Engineer: What is the target?

Analyst: It is the regulatory protein RecX from Simiduia, possibly just one domain of it.

Engineer: Here is the target sequence: MRSSSSALITESEAMDMCIRLLARRDYSAGNLRKKLAAKSVNEDIVHRVLTRIQELGYQDDVRYAAAYVRYGISQGKGPGWIAAQLFQKGIEKNLIDESLASAEVDWSELAAQQLRRKFRQAVEDQKELARCFRYLASRGFQPDVIKSAVDGLKSDAAY

And here is the starting minibinder: MREFVEEAIASQYELARKFQERIEALKASGDDSPRARDLLEELEDEKFNAEITAINLERWLARQ

Computed backbone of the complex, before any changes:
């Protein structure tokens, strides 16, 4: 049973919570909203706190999305995976699309790099091809991009 | 290609079902600690990723 404390969280306390969180790492507005809601912070207080930290520049979804895209790329993730994560963090669809486009990533080359790292040798049979496909699909690459990456690996092996 | 995409779809839905089982087990445990809440959020995110991946692959197939 979740017990109510004897005192409700004030606007000042909610503000302090957000500032302390943001001092340690970046957060999306949606993520902070969820954290405050989990503490039963009044919705009007949540709105005012988030508005204020955004005005002060402590929190910025554009900055957050750009950093998360770079993180996802460094982890070898495709655009579908990154978009799904940003969506879960409450980032608006237009901003997700803009952030991914701004990164100017060659997704086919990134996919090929992931395959070369994971599958060191020629991929010739259907079982290995299926593994390559599932691997890249789970990382959020589109099927046509996956096909290009797999075809590239087969061409290299044949050489 | 279609066969590989279909297999990937099935794999992602199976993964989502496994995450759902773990979510339900965690909720049934009654653990309301901060660690349990963080784990629940992570599991929900993983389930969502698997489901969205499957749906995006299905949409891709529908366009072929």
């Amino acid at each position: 049973m979740r017990s109510s404390s004897s005192a409700l969280i004030t606007e000042s306390e909610a503000m302090d919570m957000c500032i302390r969180l943001l001092a340690r790492r970046d957060y999306s507005a949606g993520n902070l909203r969820k954290k405050l809601a989990a503490k039963s912070v009044n919705e009007d207080i949540v709105h005012r706190v988030l508005t204020r930290i955004q005005e002060l520049g402590y929190q910025d979804d554009v900055r957050y999305a750009a950093a998360y895209v770079r993180y996802g790329i460094s982890q070898g993730k495709g655009p579908g995976w990154i978009a799904a994560q940003l969506f879960q963090k409450g980032i608006e669809k237009n901003l997700i699309d803009e952030s991914l486009a701004s990164a100017e990533v060659d997704w086919s080359e990134l996919a090929a790099q992931q395959l070369r790292r994971k599958f060191r040798q020629a991929v010739e049979d259907q079982k290995e091809l299926a593994r390559c496909f599932r691997y890249l699909a789970s990382r959020g690459f589109q099927p046509d991009v996956i096909k290009s990456a797999v075809d590239g690996l087969k061409s290299d092996a044949a050489y | 290609m279609r066969e590989f995409v279909e297999e990937a779809i099935a794999s992602q839905y199976e993964l989502a079902r496994k995450f759902q089982e773990r979510i339900e087990a965690l909720k049934a445990s009654g653990d309301d600690s901060p660690r349990a809440r963080d784990l629940l959020e992570e599991l929900e995110d993983e389930k969502f990723n698997a489901e969205i991946t499957a749906i995006n692959l299905e949409r891709w197939l529908a366009r072929q």

Where does it sit?

Analyst: It lies across a helical surface of the target. The binder's first helix faces the region around target F133 and R134, while its second runs from target W81 and Q88 to P143. All structures and binding effects here are computed predictions, not experimental measurements.

Engineer: Each mutant builds on the best design so far, the incumbent. Does R to L at position 37 tighten or loosen the modelled complex?

Analyst: Neither, so the incumbent stays. This binder position in the second helix makes no lasting contact with the target as either arginine or leucine, which probably explains the indifference.

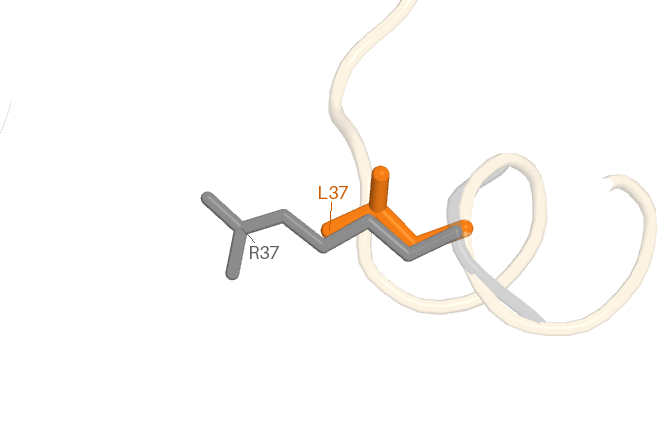
R to L at position 37, with the old side chain gray and the new one orange; target residues, blue in the close-ups, are too distant to appear here. These views use one predicted model apiece and draw its polar contacts as dashes; some don't hold up in repeat predictions, and the text doesn't count them.

Engineer: Does F to Y at position 4 weaken the predicted interaction?

Analyst: No, it is essentially unaffected, and F4 stays. Either ring, projecting from the binder's first helix, rests against target L129, A130 and F133. The tyrosine hydroxyl adds a hydrogen bond to target Q126, without evident benefit.

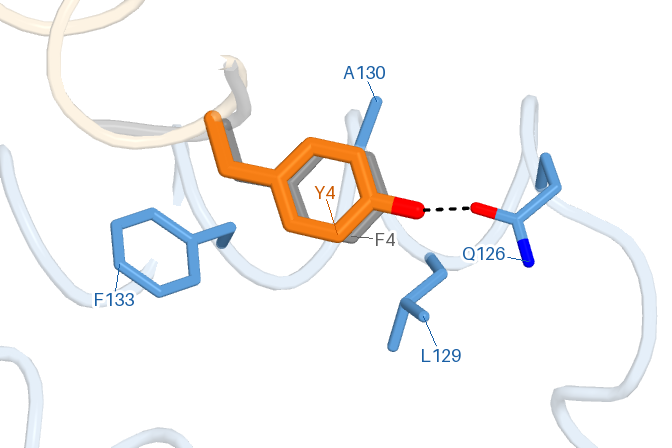
F to Y at position 4, with target Q126, L129, A130 and F133.

Engineer: Where does A to Q at position 8 land relative to the incumbent?

Analyst: Far below it in the predictions. Binder A8 just grazes target F133, R134 and A137. Glutamine presses against F133, and the binder's second helix gains contacts, but binder M1 leaves F133, E7 loses its salt bridge to target R134, and Q12 leaves target S138. The longer side chain seems to disturb how the first helix sits.

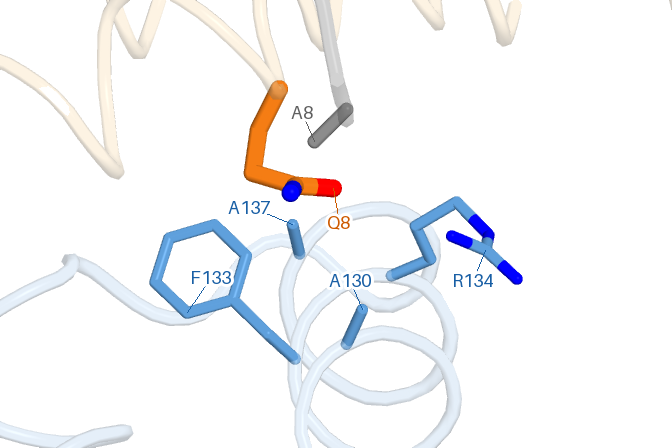
A to Q at position 8, with target A130, F133, R134 and A137.

Engineer: Do V to L at position 5 and E to M at position 7 tighten or loosen the modelled complex?

Analyst: They loosen it greatly. Binder V5 lies against target F133 and P143, and E7 pairs with target R134. The mutant has no reliable pose, so its contacts cannot be read, and neither substitution can be singled out.

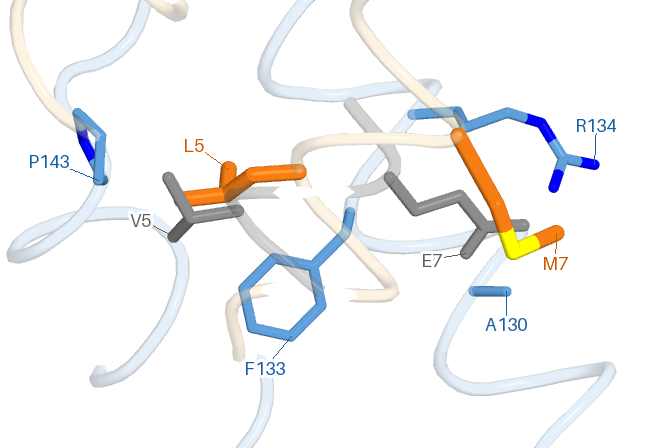
V to L at position 5 and E to M at position 7, with target A130, F133, R134 and P143.

Engineer: Does A to Y at position 8 weaken the predicted interaction?

Analyst: Yes, it does. Tyrosine covers target F133, R134 and A137, which alanine only brushes, and hydrogen-bonds to the backbone of target S138. However, binder Q12 loses its contact with S138. As with glutamine, I infer that the space suits something smaller.

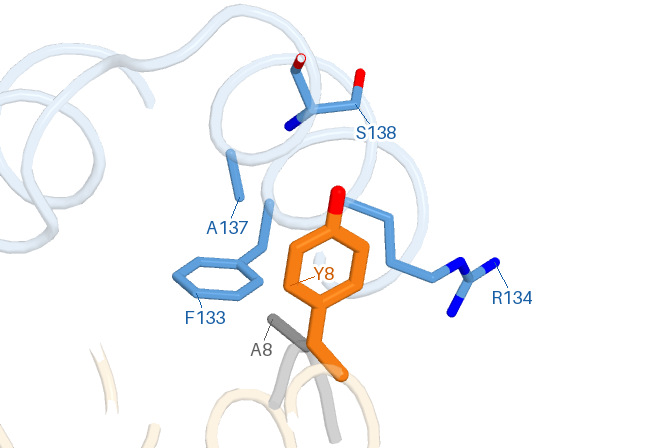
A to Y at position 8, with target F133, R134, A137 and S138.

Engineer: Where does T to Y at position 53 land?

Analyst: Far below the incumbent in the model. Binder T53, in the second helix, sits at the edge of contact with target A137. With tyrosine, the binder cannot be placed with confidence. The ring may simply not fit, though no dependable structure confirms that.

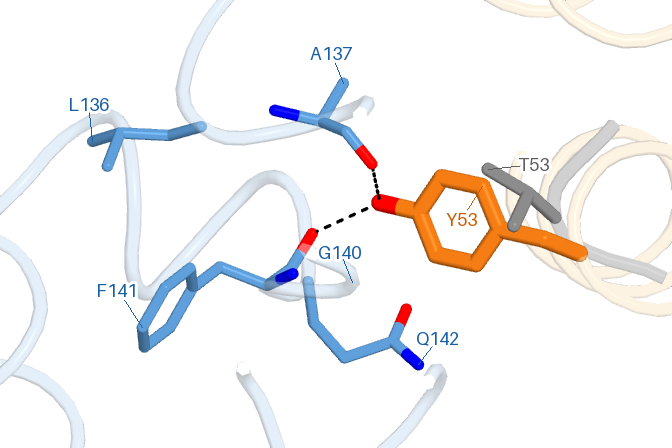
T to Y at position 53, with target L136, A137, G140, F141 and Q142.

Engineer: Does D to A at position 45 tighten or loosen the modelled complex?

Analyst: It tightens it, and this mutant becomes the incumbent. Binder D45, in the second helix, hydrogen-bonds to target Q88, whereas alanine only skims Q85 and Q88. Binder N49 also loses its hydrogen bond to Q85. The contacts don't explain the gain. Possibly a carboxylate costs more to strip of water than its bond repays, and alanine also favors a helix.

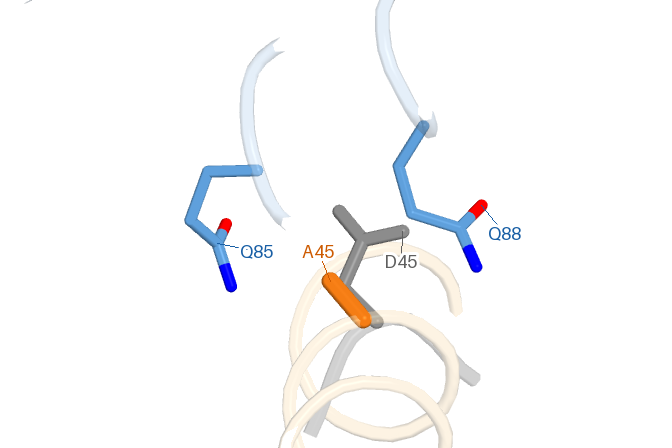
D to A at position 45, with target Q85 and Q88.

Engineer: Do E to R at position 7 and A to D at position 45 weaken the predicted interaction?

Analyst: Yes, severely. Binder R7 gives up the salt bridge and puts a positive charge near target R134. The restored D45 forms a salt bridge with target K89, while binder F4 loses a contact it has with target Q126 in the incumbent. Undoing the alanine probably accounts for some of the drop, and charge repulsion may add to it.

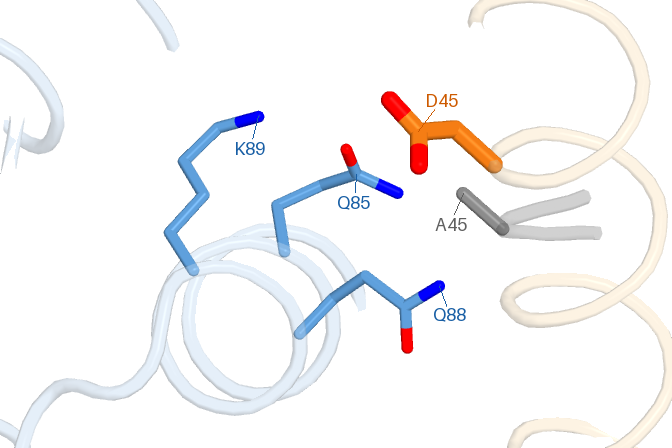
A to D at position 45, with target Q85, Q88 and K89.

Engineer: Where does the mutant with F to W at position 4 and Q to N at position 12 land?

Analyst: It is predicted to fall below the incumbent. Tryptophan keeps target L129, A130 and F133 but not Q126, and binder A8 now meets F133. The shorter asparagine hardly reaches target S138, where glutamine fits closely. Either the larger ring or the reduced reach could be responsible.

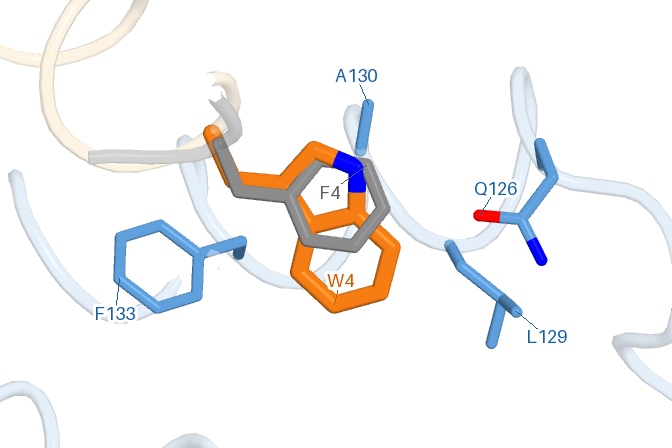
F to W at position 4, with target Q126, L129, A130 and F133.

Engineer: Does M to E at position 1 tighten or loosen the modelled complex?

Analyst: It loosens it greatly. Binder M1, in the loop before the first helix, lies against target F133 and K147. Glutamate holds no contact at all, despite that nearby lysine. This spot appears to need a nonpolar side chain more than a complementary charge.

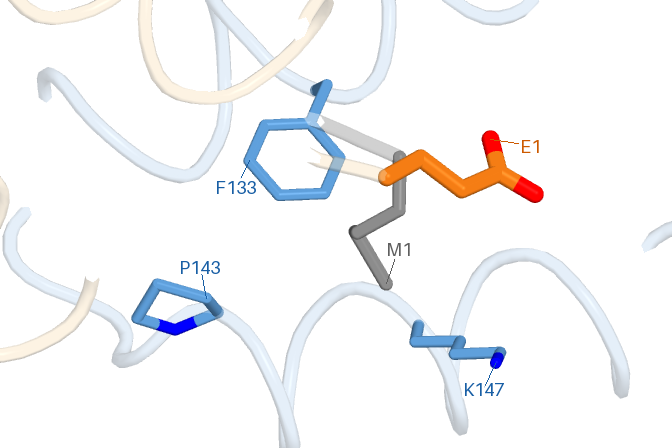
M to E at position 1, with target F133, P143 and K147.

Engineer: Do E to Y at position 3 and E to R at position 41 weaken the predicted interaction?

Analyst: No, it is about the same, and neither is kept. Binder Y3 leans on target Q126, which glutamate only brushes, and E7 nestles closer against target R134. Binder R41 loses the glutamate's faint contact with target K34. Both positions look peripheral, although opposing effects could be cancelling.

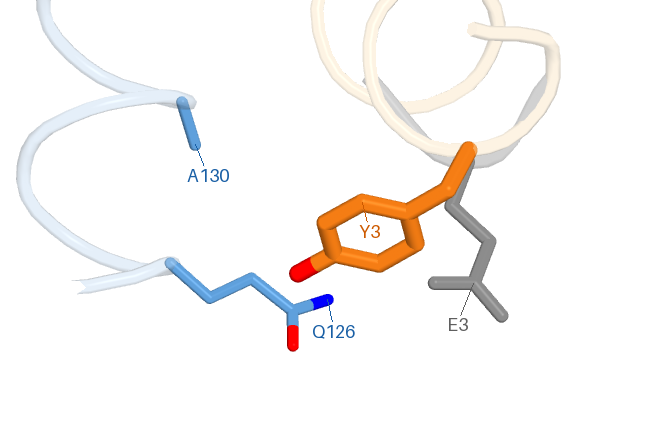
E to Y at position 3, with target Q126 and A130.

Engineer: Where does E to D at position 41 land?

Analyst: On par in the predictions, so E41 stays. Aspartate turns a glancing contact with target K34 into a close one with a salt bridge, while binder F4 leaves target Q126. Charge pairs at an interface's rim compete with water, which may be why this one adds little.

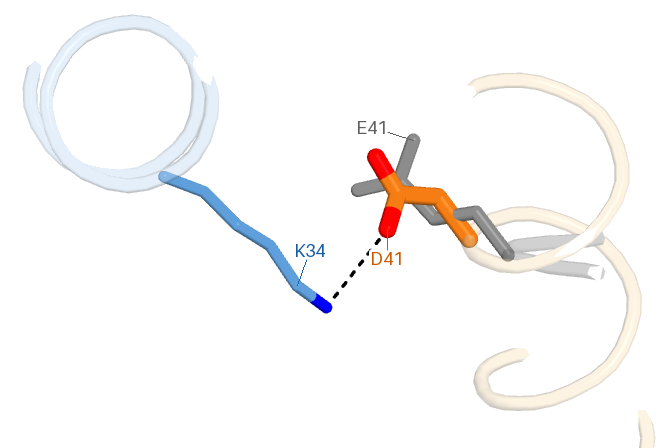
E to D at position 41, with target K34.

Engineer: Do F to Y at position 48 and A to R at position 50 tighten or loosen the modelled complex?

Analyst: They tighten it, and both are carried forward. Binder Y48 keeps the phenylalanine's place against target A84, F87 and Q88. Where A50 makes no lasting contact, arginine hydrogen-bonds to both the side chain and backbone of target S138. Binder A45 also settles against Q88 and N49 bonds to the backbone of target W81, while F4 leaves Q126. The arginine's reach is a plausible cause, but the substitutions are not tested separately.

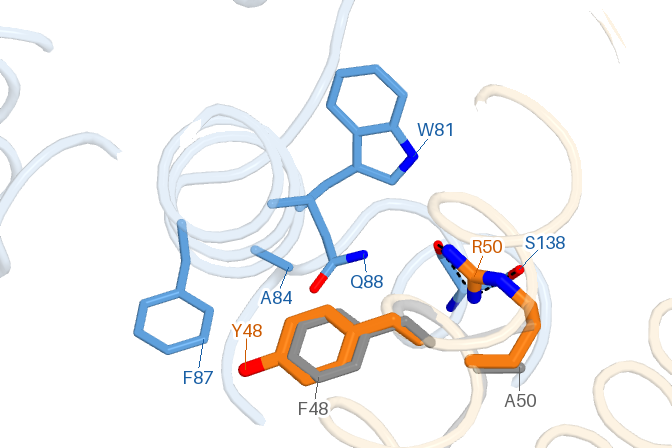
F to Y at position 48 and A to R at position 50, with target W81, A84, F87, Q88 and S138.

Engineer: On this incumbent, does A to Y at position 8 weaken the predicted interaction?

Analyst: Yes, by a wide margin. The ring again covers target F133, R134 and A137, but now the binder shifts. Binder E7 loses its salt bridge, Q12 leaves target S138, and N49 loses its bond to target W81. Bulk here seems to lever the binder out of place.

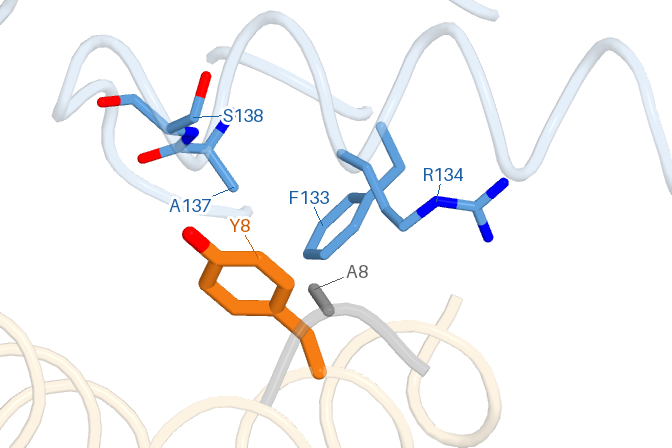
A to Y at position 8, with target F133, R134, A137 and S138.

Engineer: Where does N to T at position 49 land?

Analyst: Above the incumbent in the model, so it takes over. Both residues lie against target W81 and A84, but threonine hydrogen-bonds to target Q85 instead of the W81 backbone. A salt bridge that binder E41 makes with target K34 in the previous design disappears. Threonine's methyl group and hydroxyl may better suit this mixed nonpolar and polar patch.

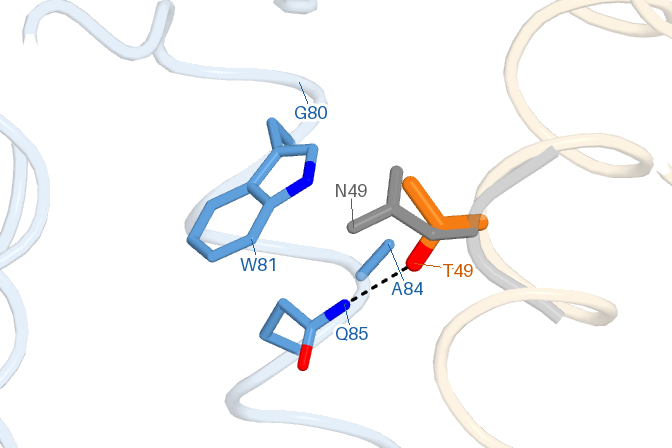
N to T at position 49, with target G80, W81, A84 and Q85.

Engineer: Does E to G at position 7 tighten or loosen the modelled complex?

Analyst: Neither, and E7 stays. Glycine gives up the salt bridge with target R134, and binder W60 loses contact with target D144. The bridge therefore looks dispensable here, and its loss alone probably doesn't explain the earlier drops.

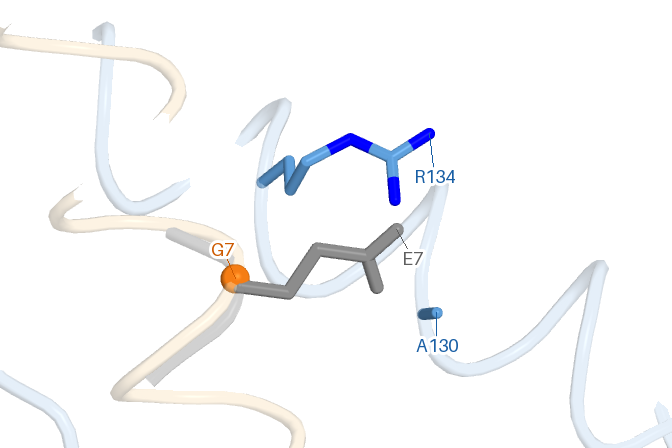
E to G at position 7, with target A130 and R134.

Engineer: Does R to E at position 37 weaken the predicted interaction?

Analyst: No, it is essentially unchanged, and R37 stays. Either side chain only skims target A38. With positive, negative and nonpolar residues all faring alike, this binder position seems to contribute little.

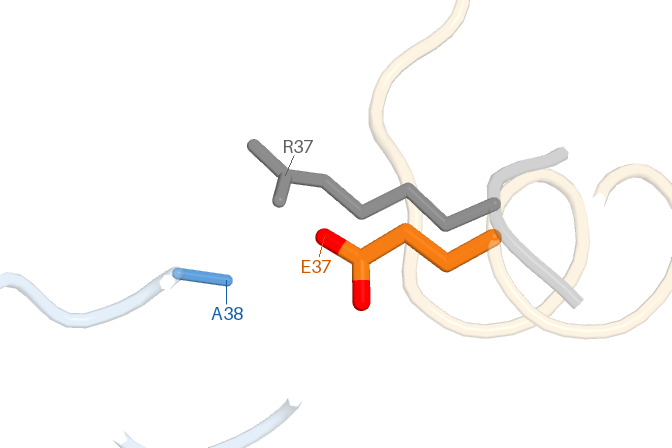
R to E at position 37, with target A38.

Engineer: Where does the mutant with A to L at position 8 and Y to L at position 48 land?

Analyst: Below the incumbent in the predictions. Binder A8 now rests against target R134; leucine also reaches target F133, but binder M1 and V5 lose that ring and E7 loses its salt bridge. Binder L48 keeps target A84 and F87 but not Q88. New contacts from binder E44, R50 and T53 don't compensate. Crowding at position 8 would fit the earlier mutants, though the missing aromatic ring may matter too.

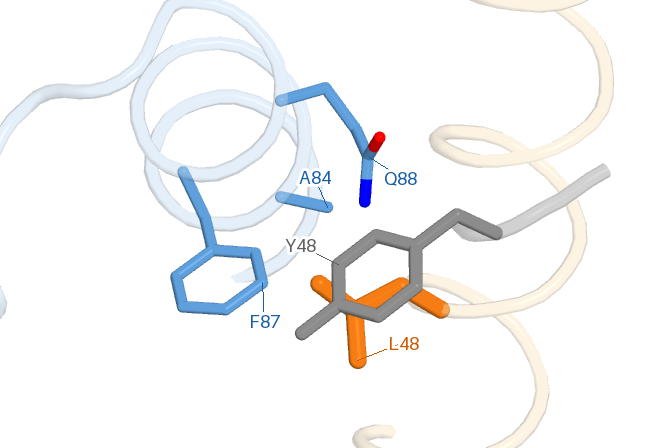
Y to L at position 48, with target A84, F87 and Q88.

Engineer: Which design is best overall?

Analyst: It is the one combining D to A at position 45, F to Y at position 48, N to T at position 49 and A to R at position 50. It is predicted to bind far better than the start, with a confidently modelled interface.

Its sequence is: MREFVEEAIASQYELARKFQERIEALKASGDDSPRARDLLEELEAEKYTREITAINLERWLARQ

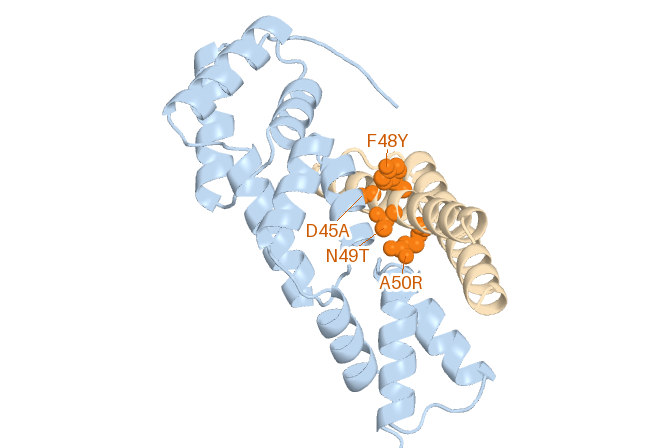
The final complex, with the target pale blue, the binder pale orange and the side chains that differ from the start as orange spheres.

Engineer: What does this target want from a binder?

Analyst: The predictions favor nonpolar cover for target F133, supplied by binder M1, F4 and V5, with tyrosine also tolerated at position 4. Binder L57 and W60 lie against target P143, though neither is varied. Across target W81 to Q88, they favor alanine at binder position 45 and threonine at 49, with an aromatic ring retained at 48. Long polar side chains, binder Q12 and R50, hydrogen-bond to target S138, although neither one's contribution is isolated.

They disfavor enlarging binder A8, a bulky ring at position 53, an acid at position 1 or 45, and possibly a positive charge at position 7. Salt bridges from binder positions 7 and 41 appear optional. In these models, preserving a close fit counts for more than adding contacts.